Review of a minibinder against a DUF7674 domain-containing protein

The starting design is an 80-residue minibinder that rests its first and third helices against a DUF7674 domain-containing protein from Hyphomicrobiales. All structures and binding effects described here are computed, and none has been measured.

Target sequence: MISKNDMFDPMLAACPTFVPAWRAFLNHWEDSKEGLPYYLALQDLAHHLVEQLHAGETKHFEVVFDVVERWHCEGDQYVKEAATIGLLEGIQNVSLNRGIDPRRFEFWLKSESKRWWETLNRFWNGEDIPN

Starting binder sequence: DDDSDFFRKLVLKQAMRFLRQQRLKLEEDDDDDNDDLIEAADEIYDFAEALLDALEAGEDVDDEALAVFRIQWRTIYRAV

Backbone model:
Amino acid sequence: MISKNDMFDPMLAACPTFVPAWRAFLNHWEDSKEGLPYYLALQDLAHHLVEQLHAGETKHFEVVFDVVERWHCEGDQYVKEAATIGLLEGIQNVSLNRGIDPRRFEFWLKSESKRWWETLNRFWNGEDIPN
Amino acid sequence: DDDSDFFRKLVLKQAMRFLRQQRLKLEEDDDDDNDDLIEAADEIYDFAEALLDALEAGEDVDDEALAVFRIQWRTIYRAV
């Protein structure tokens, strides 16, 4: 299973342009007594991916969203949750804040990631959420 | 019966986790204007916790309360 300590390794390989932000995150929080605040790093990644979409820099998105699919399929409970509520919801929120249609990301979502993306949409619309 | 509440509980738990982490960031910035954001984050954290406690107890959570939470969550997310 992929743990929170390991989850970013494949993402950095898929998205090398995020490496500087990730290194800054690690340096900033290196002395945190509560552990690393991974949800802040996921917010940074959401911003990065939305900026890349806006700029038309999406050649790597196939591999990026393969990694997100692996988080949903192979992650422990923390990583599965973080993939959905951290990254996917983060992408939705950042997109909306910037006036960008978050549905443009749906092209790259795989089977499990798409299911959770749709579950997020149902929650935000106030719809019932089936098991 | 309560299986439909699973994702609601998940979102509330993660909102609480995110807000706690944001609070750490806001406290560190040395910006006195962050005091209002910290207070807002704490209030939304407490609201999420109350909703989560109700759902975990098997209680019905009012649709209007969830709608208010969604608005507050999106608002704080934009501000931080």

Binder helix 1 spans the site. Near its beginning, Phe7 nestles among target Thr84, Ile85, Trp116, Thr119, Leu120 and Phe123. Its middle covers target Tyr39 and Leu40, and its far end reaches target His28 and Trp29. Binder helix 3 lies against target Phe123, Trp124, Glu89, Asn93 and Asn97. Every substitution is in the binder and is made on the current lead, the best design so far.

1. The first design is p.Ser4Thr + p.Gln21Glu. Binder Ser4 grazes target Ile129, while Gln21 lies against target Pro37, Tyr39 and Leu40 and hydrogen-bonds to the Tyr39 backbone. Predicted binding is improved, and this becomes the current lead. Thr4 rests on target Asp128 and Pro130, Glu21 bonds to the backbone of both target Tyr39 and Leu40, and binder Asp1 picks up target Asn131. A carboxylate is a good acceptor for backbone amides, which may explain the gain, though either substitution could be responsible.

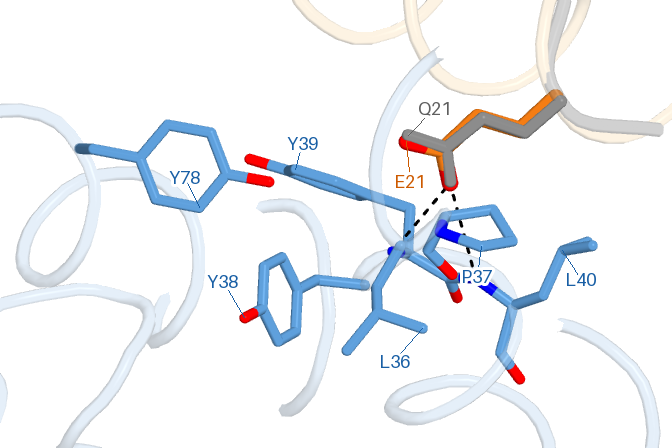
The p.Gln21Glu site beside target Pro37, Tyr38, Tyr39 and Leu40, with the old side chain in gray, the new one in orange and target residues in blue. In every panel, a dashed line is a polar contact in that particular model; the text goes by what most predictions agree on, which may be fewer bonds.

2. In p.Arg8His, the outgoing arginine touches target Phe123 and holds target Asp128 through a salt bridge and a backbone hydrogen bond. Predicted binding is essentially unchanged, so Arg8 stays. Histidine keeps only the contact with target Phe123, suggesting that the polar links to this loop contribute little.

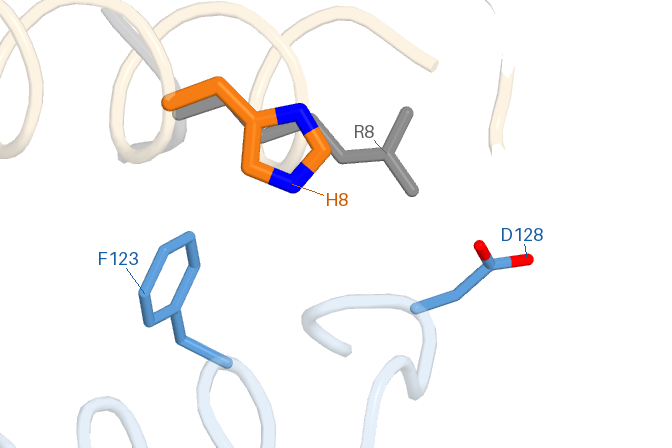
The p.Arg8His site with target Phe123 and Asp128.

3. Next comes p.Glu28Lys + p.Tyr77Lys. Binder Glu28 touches and hydrogen-bonds to target His28, and Tyr77, on helix 3, leans on target Asn93. The design is predicted to bind worse and is set aside. Lys28 bonds to the backbone of target His28 and reaches Trp29, while Lys77 still meets target Asn93. Elsewhere, binder Phe7 loses target Thr84. Removing the aromatic ring may be the cost, but this pair alone cannot show that.

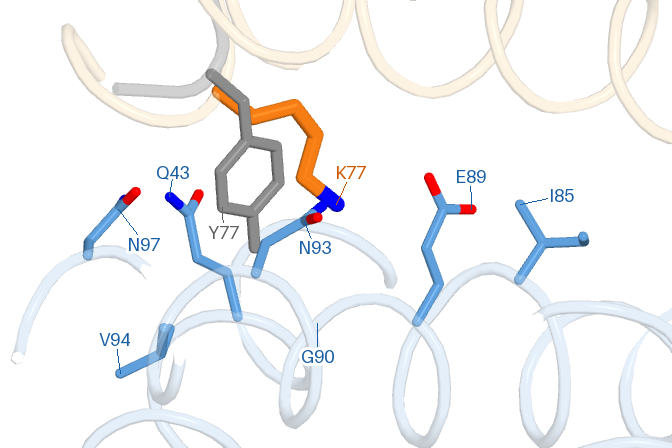
The p.Tyr77Lys site among target Gln43, Glu89, Asn93 and Asn97.

4. The pair p.Lys25Leu + p.Phe69Pro replaces a lysine lying on target Leu40 and a phenylalanine touching target Phe123 and Trp124. It is expected to reduce affinity greatly, and the current lead stands. The binder cannot be placed reliably, so its new contacts are unknown. Proline probably disrupts helix 3 as well as removing an aromatic contact, although Leu25 may share the blame.

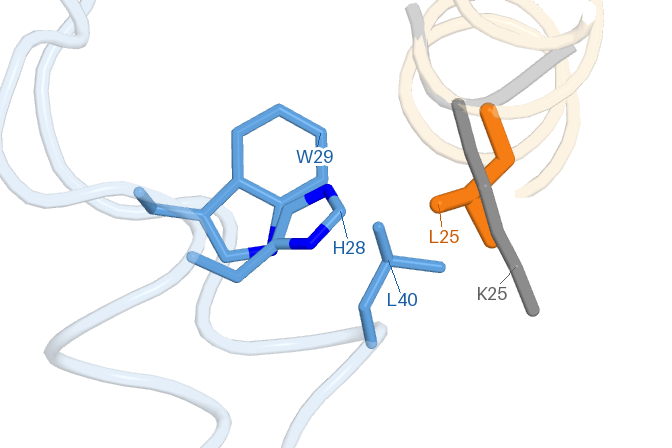
The p.Lys25Leu site near target His28, Trp29 and Leu40.

5. At the binder's amino terminus, p.Asp1Asn alters a residue that touches and hydrogen-bonds to target Asn131. Predicted affinity stays about level, and Asp1 is retained. Asn1 settles against target Pro130 instead. Chain ends are often mobile, so one such contact may be worth much the same as another.

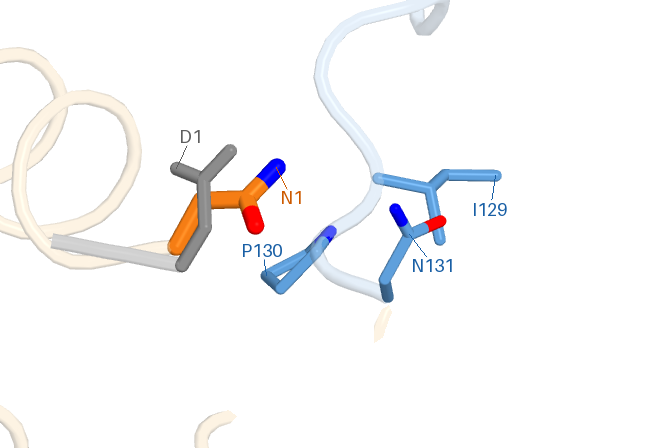
The p.Asp1Asn site with target Ile129, Pro130 and Asn131.

6. In p.Thr4Tyr + p.Arg74Phe, the original threonine sits on target Asp128 and Pro130, and the arginine only brushes target Trp124. Predicted binding is sharply reduced, and neither substitution is kept. Tyr4 spreads across target Asp128, Ile129 and Pro130, and Phe74 meets target Asn93 and Trp124. However, binder Asp1 loses target Asn131, and binder Phe7 loses target Thr84. The bulky rings may shift how the binder sits, but their effects cannot be separated.

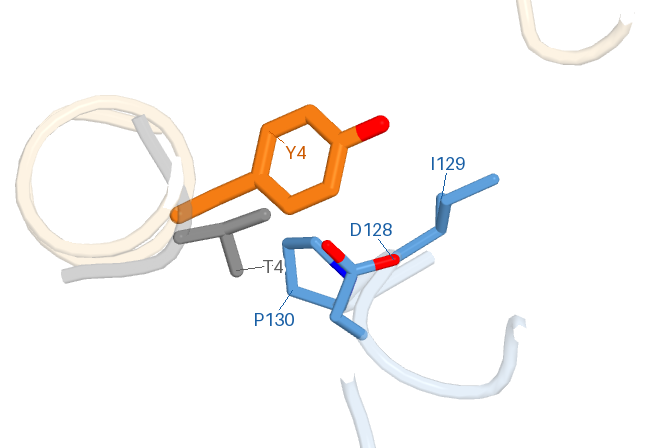
The p.Thr4Tyr site alongside target Asp128, Ile129 and Pro130.

7. The design p.Leu10Ile + p.Tyr77Lys changes residues that touch target Glu81 and Asn93, respectively. It is predicted to bind far worse than the current lead and is dropped. Ile10 still meets target Glu81, and Lys77 forms a salt bridge with target Glu89, while binder Phe7 and Arg8 lose target Thr84 and Phe123, respectively. The new charge pair apparently cannot offset the losses, and suspicion falls on Lys77, shared with design 3.

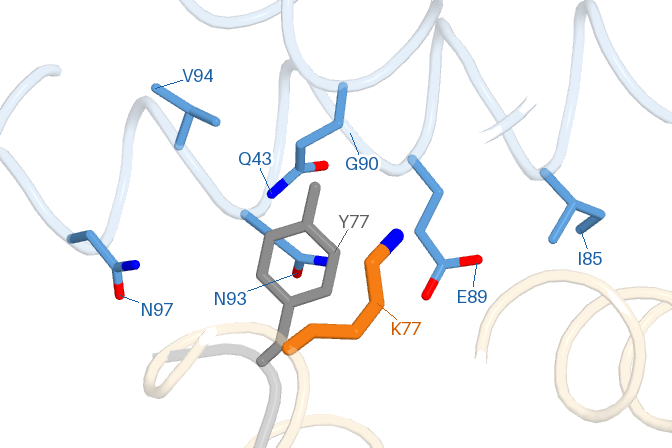
The p.Tyr77Lys site with target Ile85, Glu89, Gly90 and Asn93.

8. Here p.Tyr77Lys is made alone, replacing the ring that rests on target Asn93. A large loss of affinity is predicted, so Tyr77 remains. Lysine touches target Glu89 and Asn93, and binder Arg78 gains a backbone hydrogen bond to target Asn97, but binder Asp1 and Thr4 lose target Asn131 and Asp128, respectively. This substitution is enough to do the damage. A broad, rigid ring probably covers this helical surface better than a flexible charged chain, consistent with all three Lys77 designs.

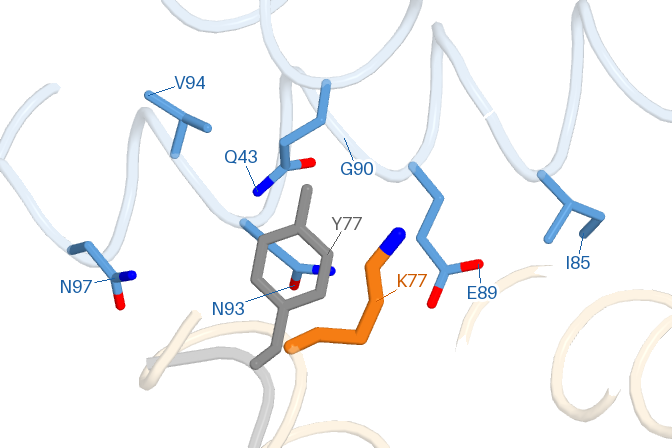
The p.Tyr77Lys site with target Gln43, Glu89, Asn93 and Val94.

9. The substitution p.Asp3Asn neutralizes a binder residue that has no stable contact with the target. It is expected to enhance affinity and joins the current lead. Asn3 lies against target Ile129 and Asn131, hydrogen-bonding to Asn131 and the Pro130 backbone. Binder Asp1 gives up target Asn131, and Arg8 loses its bond to the backbone of target Asp128. A neutral side chain may approach this acidic stretch of the target more easily than aspartate can.

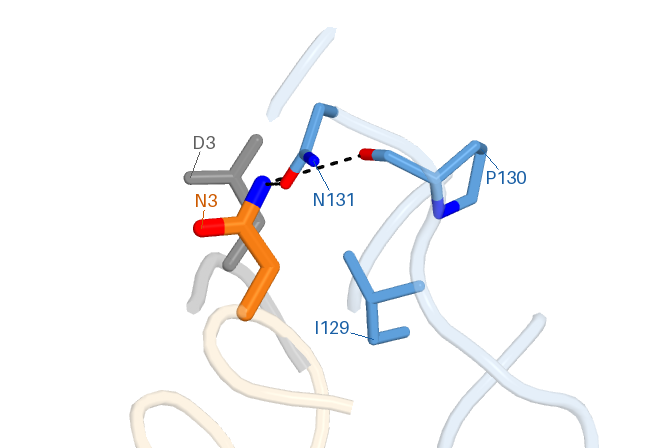
The p.Asp3Asn site beside target Ile129, Pro130 and Asn131.

10. In the middle of helix 1, p.Gln14Ser shortens a side chain that hydrogen-bonds to target Tyr39 and Glu81 and presses against Tyr39 and Ile85. The design is predicted to bind better and is carried forward. Ser14 still touches target Tyr39 and Ile85 but makes neither hydrogen bond. The contacts do not explain the gain, though a smaller residue might relieve crowding.

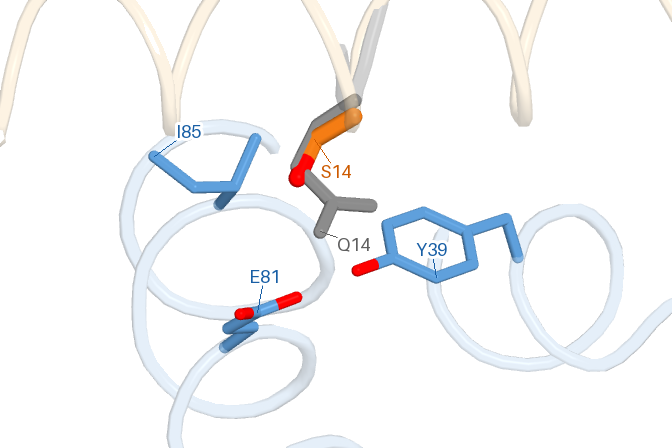
The p.Gln14Ser site among target Tyr39, Glu81 and Ile85.

11. In p.Leu12Phe + p.Glu28Lys, the leucine has no regular target partner, while the glutamate touches target His28 and Trp29 and hydrogen-bonds to His28. Predicted binding is improved, and both substitutions enter the current lead. Phe12 also makes no lasting contact. Lys28 keeps the same neighbors and bonds to the backbone of target His28. Lysine may suit the target's overall acidity, or Phe12 may act within the binder; neither is tested alone.

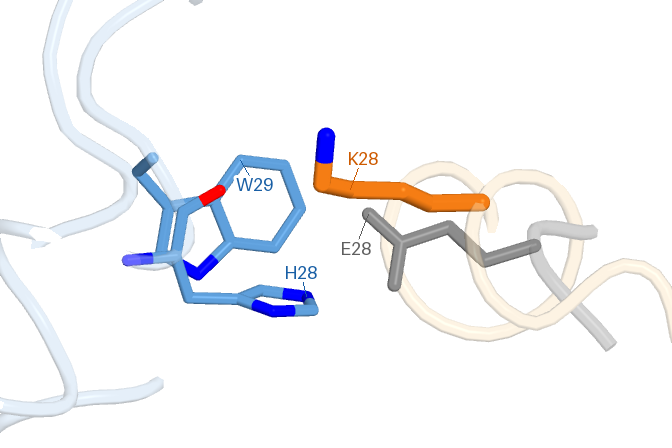
The p.Glu28Lys site next to target His28 and Trp29.

12. The pair p.Asn3Gln + p.Thr4Val returns to the start of helix 1. Binder Asn3 touches target Ile129 and Asn131 and bonds to the Pro130 backbone, while Thr4 bonds to the backbone of target Ile129. There is no appreciable change in predicted binding, and the pair is not adopted. Gln3 disengages, Val4 rests on target Asp128 and Pro130, and binder Arg8 recovers its salt bridge and backbone bond to target Asp128. This loop seems to accept alternative arrangements of similar worth.

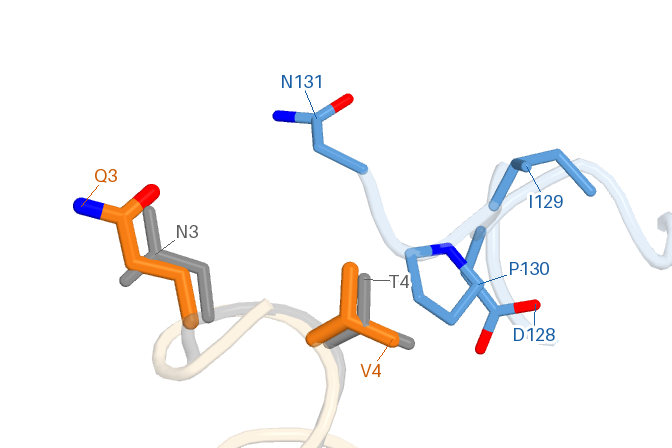
The p.Asn3Gln + p.Thr4Val sites with target Asp128, Ile129, Pro130 and Asn131.

13. With p.Asn3Ala + p.Leu10Ile, the design replaces the asparagine lying along target Ile129 to Asn131 and a leucine touching target Glu81 and Ile85. The combination is expected to enhance affinity and becomes the current lead. Ala3 keeps target Ile129 and Asn131, bonding to the latter through its own backbone. Ile10 meets target Glu81 and Trp116. Along the helix, binder Lys13 gains a salt bridge to target Glu81, Ser14 a hydrogen bond to target Tyr39, and Glu21 a bond to the backbone of target Tyr38, although Phe7 loses target Ile85. This suggests a small reseating of helix 1, which cannot be assigned to either substitution alone.

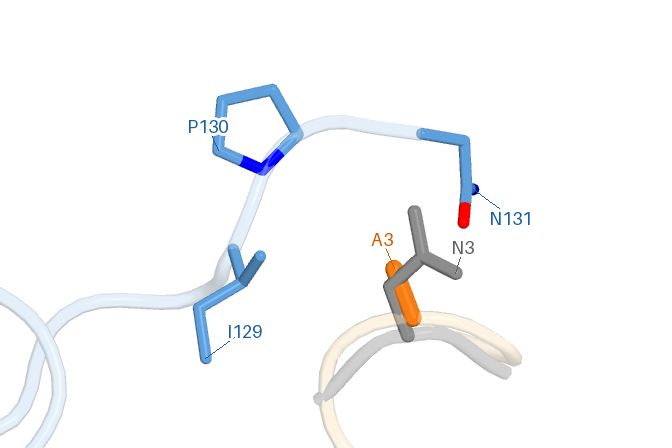
The p.Asn3Ala site near target Ile129, Pro130 and Asn131.

14. In p.Arg20Lys + p.Arg70Lys, the first arginine forms a salt bridge with target Glu34, and the second lies on target Phe123 and Trp124 and bonds to the Phe123 backbone. Predicted binding is about the same, so both arginines stay. Lys20 only skims target Glu34, whereas Lys70 reproduces the arginine's contacts. The salt bridge may be dispensable, and either long basic side chain appears to serve at position 70.

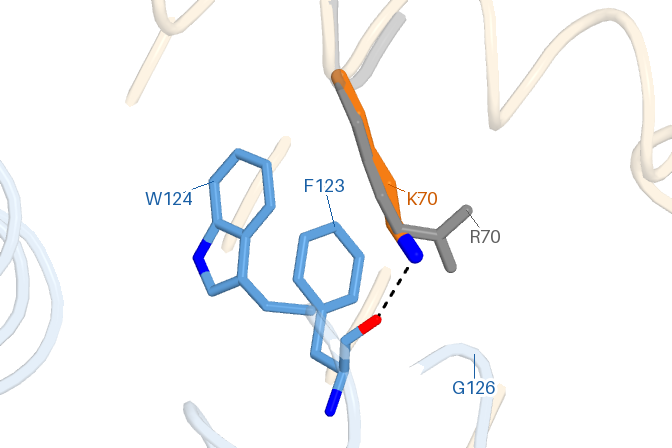
The p.Arg70Lys site with target Phe123, Trp124 and Gly126.

15. The substitution p.Arg17Pro replaces a residue that lies against target Tyr39 and Tyr78, hydrogen-bonds to Tyr39 and pairs with Glu81. The design is predicted to bind much worse and is discarded. Pro17 retains only a contact with target Tyr39, and the distant binder residues Ala3 and Phe7 lose target Asn131 and Thr84, respectively. Proline lacks the amide hydrogen a helix needs, so distortion of helix 1 probably compounds the loss of arginine's interactions.

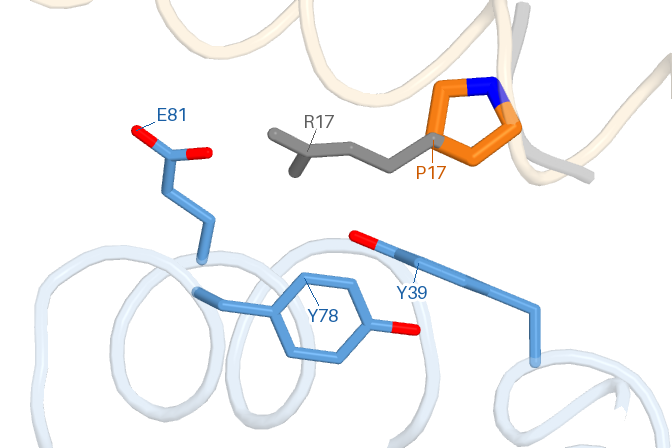
The p.Arg17Pro site among target Tyr39, Tyr78 and Glu81.

16. In p.Asp1Asn + p.Leu24Ile, the aspartate sits near the like charge of target Asp128, and the leucine touches target Trp29 and Glu34. Expected affinity is effectively unchanged, and the current lead is kept. Asn1 touches target Asn131 and bonds to the Ile129 backbone, while Ile24 retains only target Trp29. Small effects may cancel, or both substitutions may be neutral, as Asn1 is in design 5.

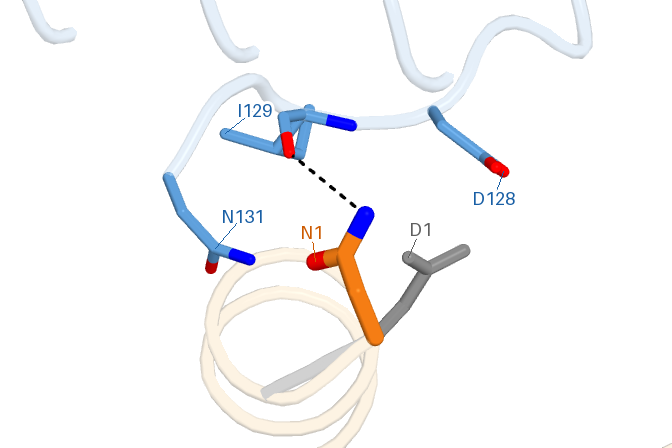
The p.Asp1Asn site beside target Asp128, Ile129 and Asn131.

The best design overall is design 13, which carries p.Asp3Ala + p.Ser4Thr + p.Leu10Ile + p.Leu12Phe + p.Gln14Ser + p.Gln21Glu + p.Glu28Lys. It is predicted to bind far better than the starting design, and its interface is modelled with confidence.

Final binder sequence: DDATDFFRKIVFKSAMRFLREQRLKLEKDDDDDNDDLIEAADEIYDFAEALLDALEAGEDVDDEALAVFRIQWRTIYRAV

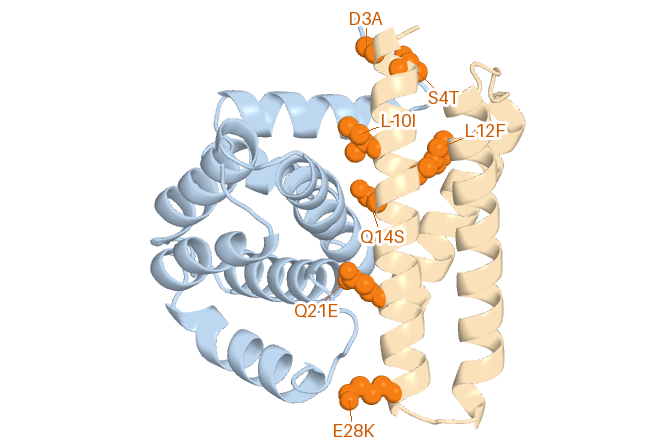
The whole final complex, with the target in pale blue, the binder in pale orange and side chains that differ from the start as orange spheres.

The predictions favor two unbroken helices that cover the target's aromatic residues. On helix 1, the modelled interface rests on Phe7 in the hydrophobic patch around target Trp116, Leu120 and Phe123, and on Arg17 spanning target Tyr39, Tyr78 and Glu81. On helix 3, it rests on a long basic residue at position 70, Trp73 against target Trp124, and tyrosine at 77 against target Asn93. Binder Phe7 and Trp73 are never varied, so their importance is inferred from contacts alone.

Single substitutions support a small serine at binder position 14 and a neutral residue at position 3. Binder Thr4, Ile10, Phe12, Lys28 and the backbone-binding Glu21 are favored only as members of pairs, while positions 1, 8, 20 and 24 appear to tolerate the changes tried. The predictions argue against lysine at 77, aspartate at 3, aromatic rings introduced together at 4 and 74, and proline within either contact helix.